An arginine on one of the target's strands stands out in this site, a positive charge among several acidic side chains. The target is the ASC-1 transcription coactivator, possibly a single domain of it, and the binder is an antibody Fv.

Target: MTIHEIKLDRKWFDRVANGTKRVEIRRADRDYQIGDQLVMREYEITILADRYTEREVTVDVTHVLYNVPGLSADYVALSISNPRVDEPGESATTEGDSQ

Starting design: VH: QVQLVQSGAEVKKPGASVKVSCKASGYTFTRYAIHWVRQAPGQGLEWMGRIFPTDGDAKYAPRLQDRVTMTRDTSTSTVYMELSSLRSEDTAVYYCARLRPRKPNYWGQGTTVTVSS VL: DVVMTQSPLSLPVTLGQPASISCKSSQSLLQSDGKSKLNWFQQRPGQSPRRLIYEASNRDSGVPDRFSGSGSGTDFTLKISRVEAEDVGVYYCMQNMFLPLTFGQGTRLEIK

Modelled complex:
């Protein structure tokens, strides 16, 4: 089982995190397998810089779909489930990078 | 002020079971996986598994998966590691840890489990 | 399982002198994000482990700058530029790309 750390565009983060987006379309640049874990790091592109926002969501890969009509041959569709959100800071005592 | 506080030392006979607790405080308990790592006397570190407290999903090291069970109680912010069919080679210090790839890691103080006939 | 192999396993060092520890992984730890999923831990006598380095070369918060990590893929090095008395302990590399997570055997650093 592999832990894949990948970028997730900010515009999709909330939908993955709340479970409404259950499919990821990805270039097959990694060997994705059923049972693998995706650590999806929220990423944004701005006029000034591209950066990680420090939000992450971890999901399980439940199915890998490839070589189907309508999907480019170098892409896969990943069924994902069980989102677990990792955010910097909470309302009360927060976890910083350092103390 | 993140803390992981473990239960006290245990002495067990071969064939028994042990259940070690790890109480978390200072953060939102359900957000982060808790890992268990053990260390036999004079030996290195061995990863045993991890549990996501959100849903109780656990993954175990294949070497131990038939004997280890990890659970959590969200009402007390506590994770448990239970190891059954104890052998003398299970004598070790058992640690719980909150391990994040790029953010601070926190470790419990360790729980000594001694298995002797 | 990914095997992590450290050398040396015992490292006596004169106070104030440099130290270097090697770690080799049986599989590449480099993901397509350009990061190697390799960590270094320190365990002082009688204490829980403490992470020093993540992603091969990034120091954790509060880790002195005399510690540095380098390497990529399968070959990694931890260096201490000037060993201090408080550095006595066992050092472990650990990979977090594959489950199960696996540690090296440990390198025991002592002042000679």
């Amino acid at each position: 089982m592999t832990i894949h750390e990948i970028k997730l565009d900010r515009k999709w983060f909330d939908r993955v995190a709340n479970g409404t987006k259950r499919v990821e379309i990805r270039r097959a640049d990694r060997d994705y397998q059923i049972g693998d874990q995706l650590v999806m790091r929220e990423y944004e592109i701005t006029i000034l810089a591209d950066r990680y926002t420090e939000r992450e969501v971890t999901v399980d890969v439940t199915h890998v779909l490839y070589n189907v009509p309508g999907l480019s041959a170098d892409y896969v569709a990943l069924s994902i489930s069980n989102p677990r959100v990792d955010e910097p800071g909470e309302s009360a005592t927060t976890e910083g990078d350092s103390q | 002020q993140v803390q992981l506080v473990q239960s006290g030392a245990e002495v067990k006979k071969p064939g028994a079971s042990v259940k070690v607790s790890c109480k978390a405080s200072g953060y939102t308990f359900t957000r982060y996986a808790i890992h268990w790592v053990r260390q036999a006397p004079g030996q290195g570190l061995e990863w045993m598994g991890r549990i996501f407290p959100t849903d109780g999903d656990a993954k175990y090291a294949p070497r131990l998966q038939d004997r280890v069970t990890m659970t959590r109680d969200t009402s007390t912010s506590t994770v448990y590691m239970e190891l059954s069919s104890l052998r003398s080679e299970d004598t070790a210090v058992y640690y719980c840890a909150r391990l994040r790839p790029r953010k601070p890691n926190y470790w419990g103080q360790g729980t000594t489990v001694t298995v002797s006939s | 399982d990914v095997v992590m192999t450290q050398s040396p396993l015992s490292l006596p060092v004169t106070l104030g002198q440099p130290a270097s520890i090697s770690c080799k992984s049986s599989q590449s730890l480099l993901q397509s994000d350009g990061k190697s999923k390799l960590n270094w831990f320190q365990q002082r006598p009688g204490q829980s482990p403490r992470r020093l380095i993540y992603e091969a070369s990034n120091r954790d918060s509060g880790v002195p700058d005399r510690f540095s990590g380098s390497g990529s893929g399968t070959d990694f090095t931890l260096k201490i530029s000037r060993v201090e008395a408080e550095d006595v302990g066992v050092y472990y590399c650990m990979q977090n790309m594959f489950l199960p997570l696996t540690f090296g055997q440990g390198t025991r650093l002592e002042i000679k």

Numbering runs sequentially along each chain, and binder residues are marked heavy or light. The arginine is target Arg84, which faces heavy CDR-H2, while the light chain lies along the target's first strand. Every structure and outcome here is a computed prediction, and none has been checked by experiment.

## Light Leu99Gly

My read on light Leu99Gly is a large loss in predicted affinity against the starting design. In CDR-L3, the leucine rests against target Met1 and Ile3 and makes a backbone hydrogen bond with Met1. The variant cannot be placed reliably; glycine probably removes the packing and loosens the loop.

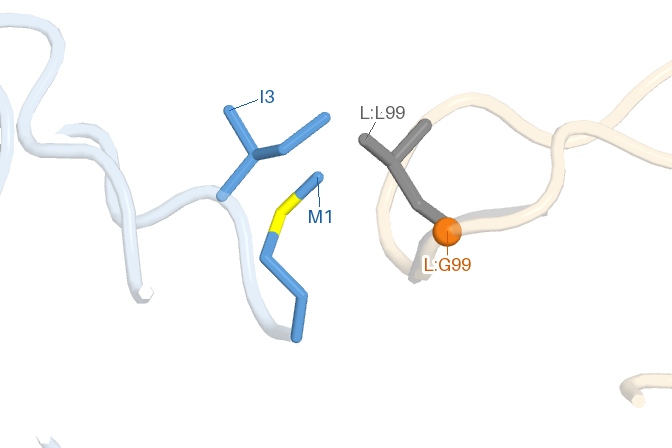
Light Leu99Gly, with the old side chain gray, the new residue orange, and target Met1 and Ile3 blue. Dashes in these pictures mark polar contacts in a single prediction; the description keeps to bonds found in a majority of the models.

## Heavy Lys103Asn, light Asp33Tyr

Heavy Lys103Asn with light Asp33Tyr is expected to weaken binding greatly. The lysine forms a salt bridge with target Glu54, while the aspartate sits near like-charged target Glu5. No dependable structure emerges, but the lost charge pair or tyrosine's bulk may outweigh any relief of repulsion.

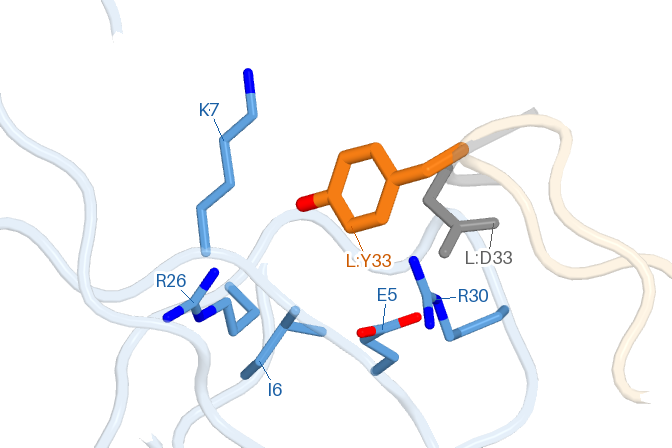
Light Asp33Tyr near target Glu5, Lys7, Arg26 and Arg30.

## Heavy Arg102Gln

When heavy Arg102Gln is applied, modelled binding falls sharply. This CDR-H3 arginine bridges target Glu5 and Glu56 and lies against target Arg41 despite their shared charge. Neutral glutamine cannot form those salt bridges, which may be why the pose becomes uncertain.

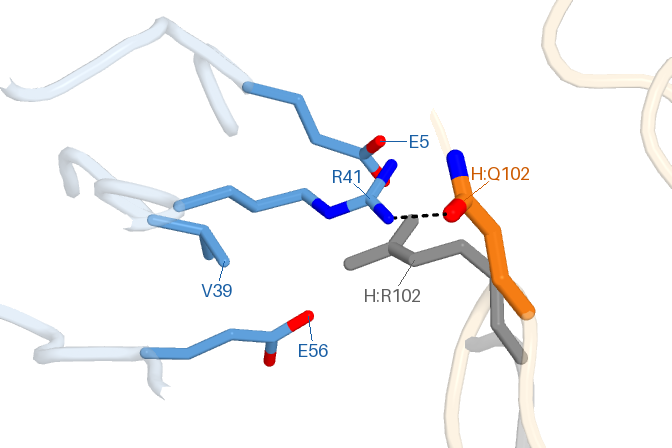
Heavy Arg102Gln with target Glu5, Val39, Arg41 and Glu56.

## Heavy Phe52Asp, Arg98Tyr

Compared with the current lead, heavy Phe52Asp plus Arg98Tyr produces much looser predicted binding. Heavy Phe52 leans on target Arg84, whereas heavy Arg98 has no consistent target partner. Aspartate may be a poor replacement for the ring's surface, but the pose is unresolved and either change could be responsible.

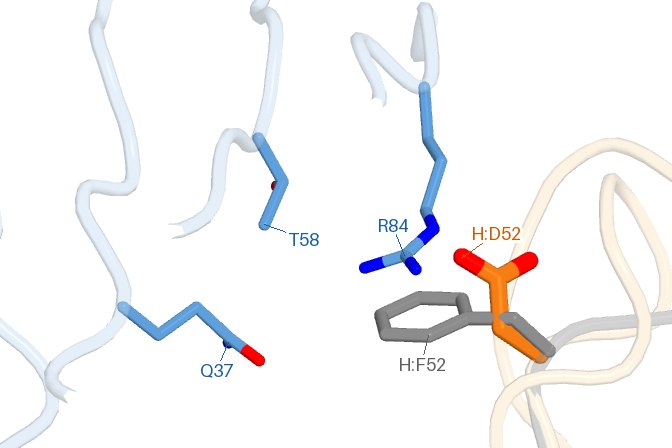
Heavy Phe52Asp laid onto the earlier pose, with target Gln37, Thr58 and Arg84.

## Heavy Pro101Glu, Arg102Lys

For heavy Pro101Glu with Arg102Lys, computed affinity is far lower. The proline only grazes target Glu5, and glutamate would put a like charge there. Lysine stays positive but may not span target Glu5 and Glu56 as arginine does. Without a trustworthy structure, both explanations remain inferences.

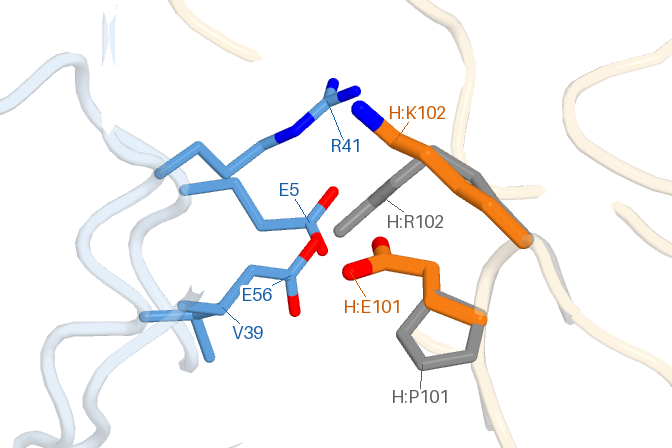
Heavy Pro101Glu and Arg102Lys laid onto the earlier pose, with target Glu5, Val39, Arg41 and Glu56.

## Heavy Arg98Lys, light Leu99Trp

The complex bearing heavy Arg98Lys and light Leu99Trp is predicted to be much looser, and its geometry is unclear. Tryptophan may be too large for leucine's place against target Met1 and Ile3. Heavy Arg98 has no lasting target contact, though replacing it could disturb CDR-H3.

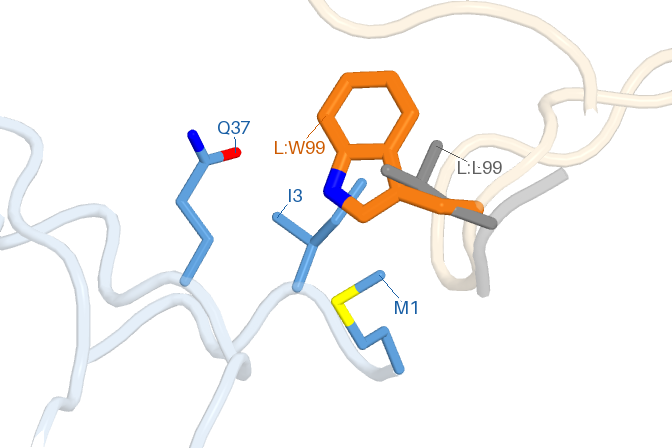
Light Leu99Trp beside target Met1, Ile3 and Gln37.

## Heavy Tyr32Ala, Pro101Arg

My read on heavy Tyr32Ala with Pro101Arg is a gain in predicted affinity, and both carry forward. Alanine gives up tyrosine's contacts with target Asp86 and the Glu87 backbone. The new arginine lies against target Glu5 and Val39 and forms a salt bridge with Glu56, while a shifted pose brings heavy Phe52 onto target Thr58. Added positive charge plausibly suits this acidic patch, though neither change is tested alone.

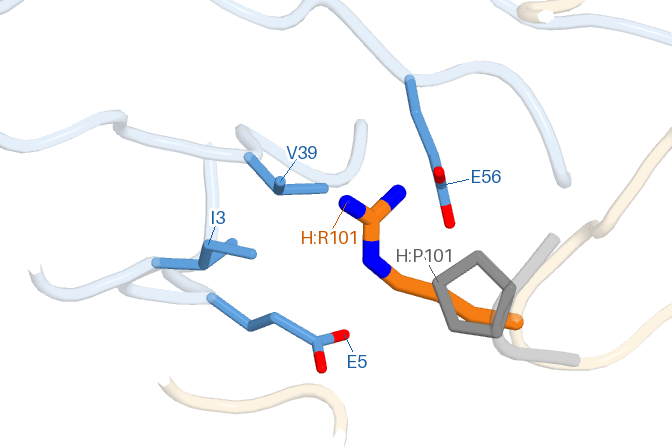
Heavy Pro101Arg with target Ile3, Glu5, Val39 and Glu56.

## Heavy Phe52Val, light Ser32Gly

Heavy Phe52Val with light Ser32Gly is expected to weaken binding severely. The phenylalanine covers target Thr58 and Arg84, and the serine hydrogen-bonds to target Arg30. The smaller replacements probably cannot keep these contacts, although no reliable pose confirms it.

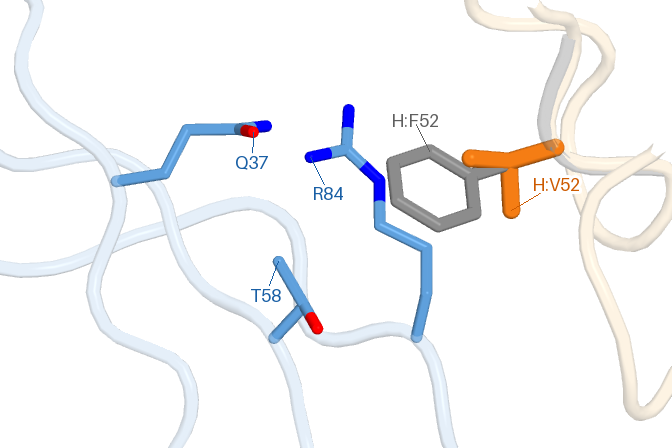
Heavy Phe52Val laid onto the earlier pose, with target Gln37, Thr58 and Arg84.

## Heavy Asp55Asn, Asp57Tyr

When heavy Asp55Asn and Asp57Tyr are applied, modelled binding drops steeply. Both CDR-H2 aspartates form salt bridges with target Arg84. In the shifted pose, asparagine merely brushes target Pro83 and Arg84, while tyrosine packs against target Asp60 and Arg84 and hydrogen-bonds to Asp60. These neutral contacts apparently cannot replace the charge pairs.

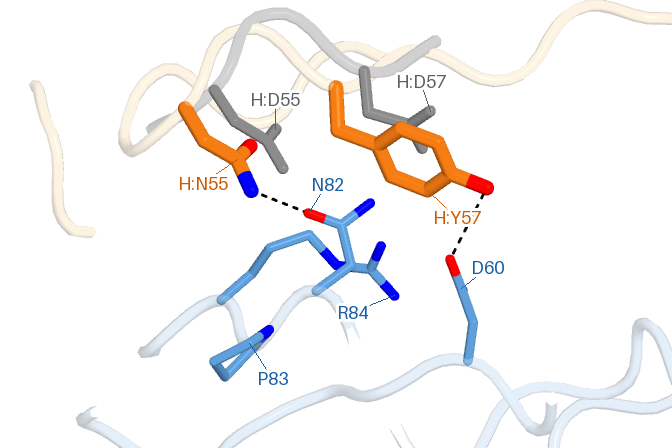
Heavy Asp55Asn and Asp57Tyr with target Asp60, Asn82, Pro83 and Arg84.

## Light Met97Val

Compared with the current lead, light Met97Val produces looser predicted binding. The backbone hydrogen bond to target Ile3 survives, but the shorter side chain leaves target Thr2. The pose shifts, light Gln31 loses its bond to target Arg30, and heavy Arg50 approaches like-charged target Arg84. New contacts, including a salt bridge from heavy Lys103 to target Asp86, seem not to compensate.

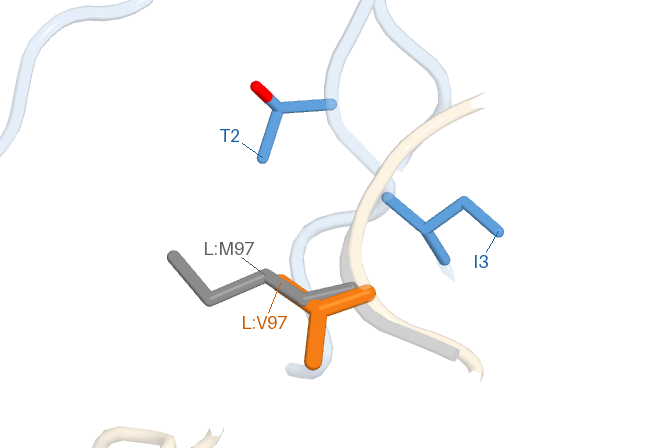
Light Met97Val beside target Thr2 and Ile3.

## Heavy Phe52Gln

For heavy Phe52Gln, computed affinity is far lower, and the binder's placement is uncertain. This single change isolates the position, suggesting that target Thr58 and Arg84 favor a broad aromatic surface over a flexible polar side chain.

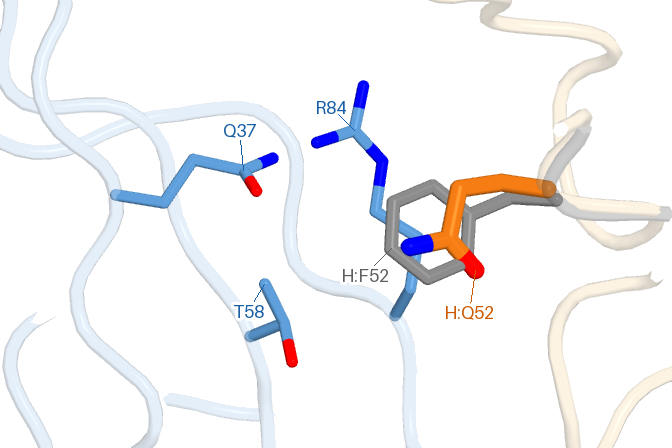
Heavy Phe52Gln laid onto the earlier pose, with target Gln37, Thr58 and Arg84.

## Light Phe98His

The complex bearing light Phe98His is predicted to be about as tight as with the current lead, so phenylalanine stays. Either ring rests on target Thr2, and histidine adds a hydrogen bond to it. A pose shift also brings heavy Thr54 against target Arg84. The cost of shedding water from a polar ring may cancel these gains.

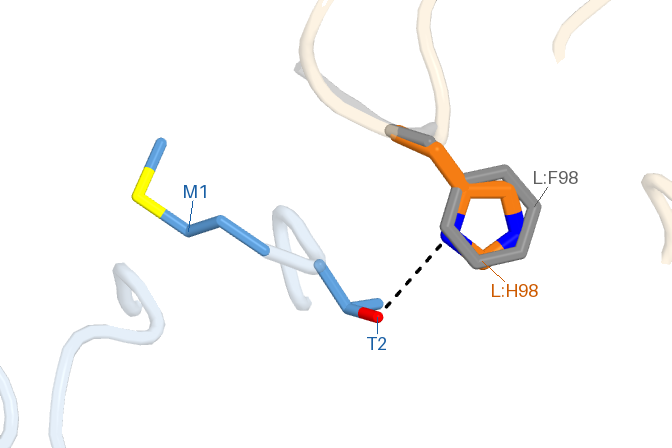
Light Phe98His beside target Met1 and Thr2.

## Heavy Arg31Ser, light Asn58Lys

My read on heavy Arg31Ser with light Asn58Lys is a gain in predicted affinity, and both join the current lead. In CDR-H1, serine trades a salt bridge with target Glu87 for hydrogen bonds to it, including one between backbones. Heavy Thr54 also reaches target Arg84. Light position 58 has no steady contact before or after. A closer fit or longer-range attraction from lysine could contribute, but the two cannot be separated.

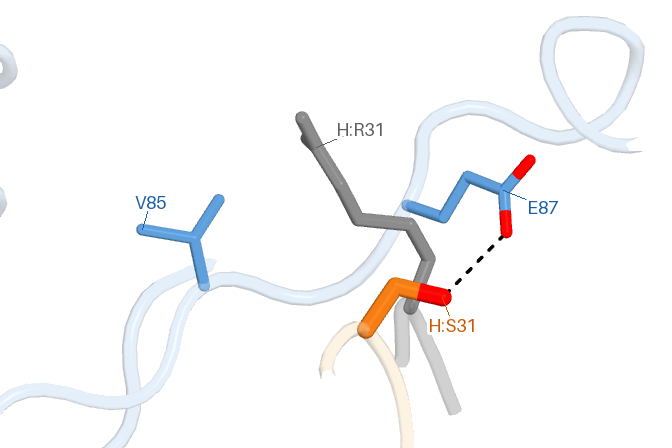
Heavy Arg31Ser with target Val85 and Glu87.

## Light Leu99Lys, Leu101Ile

Light Leu99Lys with Leu101Ile is expected to weaken binding greatly. Lysine keeps the contacts with target Met1 and Ile3 and adds a hydrogen bond to target Gln37, while isoleucine loses a faint touch on Ile3. Burying a charge may be costly. Elsewhere, heavy Phe52, Thr54 and Arg101 lose contacts with target Thr58, Arg84 and Glu56, respectively.

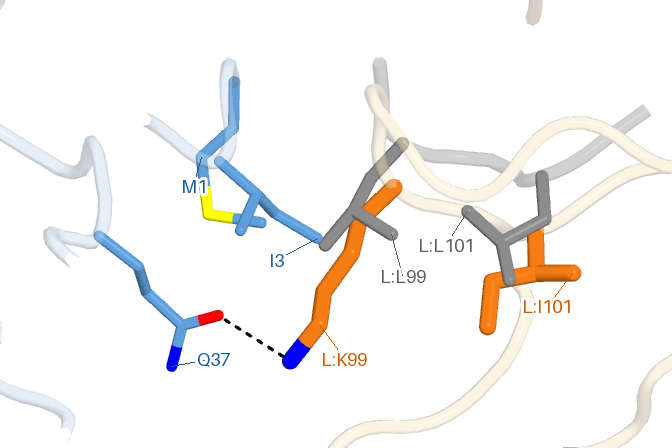
Light Leu99Lys and Leu101Ile with target Met1, Ile3 and Gln37.

## Heavy Asp57Glu, Lys103Gln

When heavy Asp57Glu and Lys103Gln are applied, modelled binding weakens sharply. Glutamate keeps the salt bridge with target Arg84 and avoids target Asp60, though heavy Thr54 slips off that arginine. The lysine hydrogen-bonds to the backbones of target Glu54 and Glu87, whereas glutamine hardly reaches Glu54. Losing that anchor is a plausible cause, but it is not isolated.

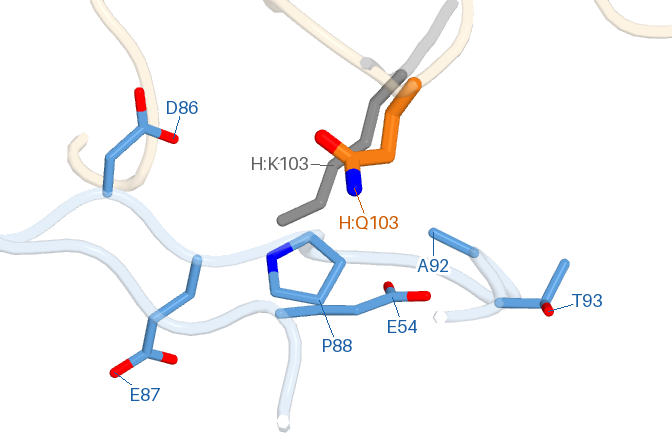
Heavy Lys103Gln near target Glu54, Asp86, Glu87 and Pro88.

## Light Lys37Tyr

Compared with the current lead, light Lys37Tyr produces tighter predicted binding and is kept. This CDR-L1 position loses its salt bridge with target Glu5 but still packs against it. As the pose shifts, light Gln31 settles onto target His4 and Glu5, and light Asp33 and Glu55 no longer crowd that glutamate. These gains seem to outweigh heavy Arg101 losing its bridge to target Glu56 and light Lys35 nearing target Arg41.

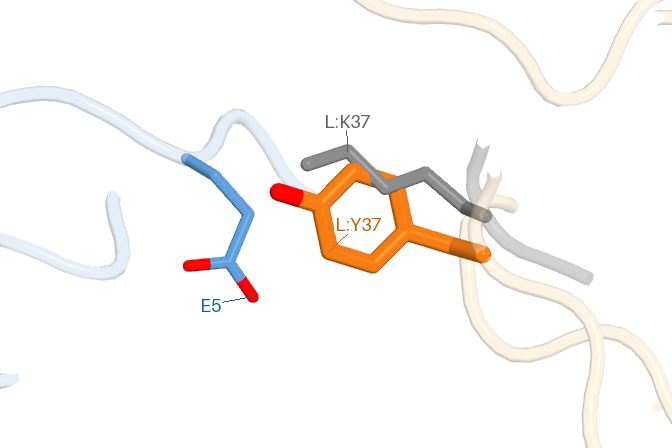
Light Lys37Tyr beside target Glu5.

## Light Tyr37Ile, Leu99Ile

For light Tyr37Ile with Leu99Ile, computed affinity is lower. Light Ile99 preserves leucine's contacts, but light Ile37 loses hold of target Glu5. In the shifted pose, light Asp33 and Glu55 approach that glutamate again, and heavy Arg101 stops packing against it and target Val39. This points toward the missing ring without clearing the other change.

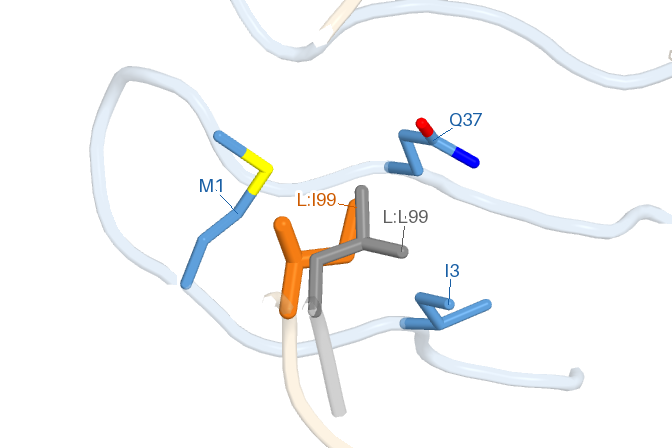
Light Leu99Ile with target Met1, Ile3 and Gln37.

## Heavy Lys103Arg, light Met97Leu

The complex bearing heavy Lys103Arg and light Met97Leu is predicted to be much looser. Arginine swaps lysine's salt bridge with target Asp86 for one with Glu54, while leucine retains contacts with target Thr2 and Ile3. The pose moves, and light Gln31 loses contacts with target Ile3 and His4. Salt bridges also form elsewhere, so the contacts do not fully explain so large a loss.

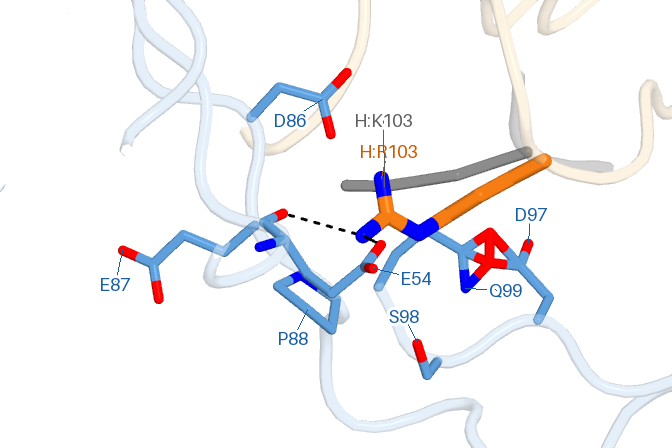
Heavy Lys103Arg near target Glu54, Asp86, Glu87 and Pro88.

## The final design

The best design carries heavy Arg31Ser, Tyr32Ala and Pro101Arg with light Lys37Tyr and Asn58Lys. Its predicted binding is far better than the starting design's, and its interface is confidently modelled.

Final design: VH: QVQLVQSGAEVKKPGASVKVSCKASGYTFTSAAIHWVRQAPGQGLEWMGRIFPTDGDAKYAPRLQDRVTMTRDTSTSTVYMELSSLRSEDTAVYYCARLRRRKPNYWGQGTTVTVSS VL: DVVMTQSPLSLPVTLGQPASISCKSSQSLLQSDGKSYLNWFQQRPGQSPRRLIYEASKRDSGVPDRFSGSGSGTDFTLKISRVEAEDVGVYYCMQNMFLPLTFGQGTRLEIK

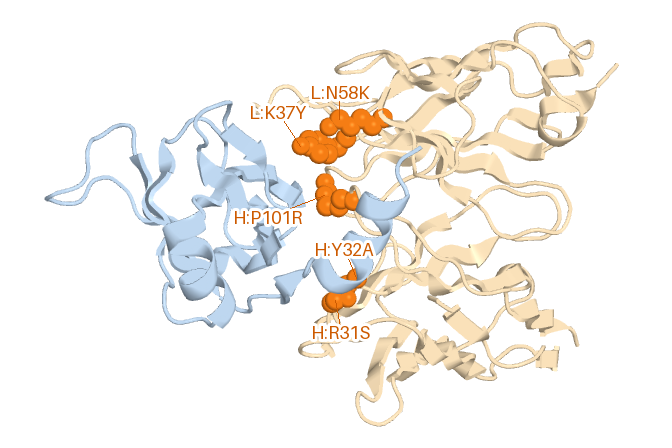
The whole final complex, with the target pale blue, the binder pale orange and side chains that differ from the start as orange spheres.

The predictions favor a positive CDR-H3 against the target's acids: heavy Arg101 and Arg102 around target Glu5 and Glu56, and heavy Arg100 and Lys103 at target Asp86. Around target Arg84, they favor the ring of heavy Phe52 with the negative charges of heavy Asp55 and Asp57.

Along the target's first strand, light Met97 and Leu99 combine backbone hydrogen bonds with nonpolar packing, and light Gln31 adds polar bonds. Light position 98 accepts phenylalanine or histidine, while light position 37 does better with tyrosine against target Glu5 than with a salt-bridging lysine.

The predictions argue against neutralizing heavy Arg102 or the CDR-H2 aspartates, removing the heavy Phe52 ring, or stripping light Leu99 of its side chain. Even conservative replacements at heavy Arg102, heavy Lys103 and light Leu99 deserve caution, though that evidence comes from paired changes.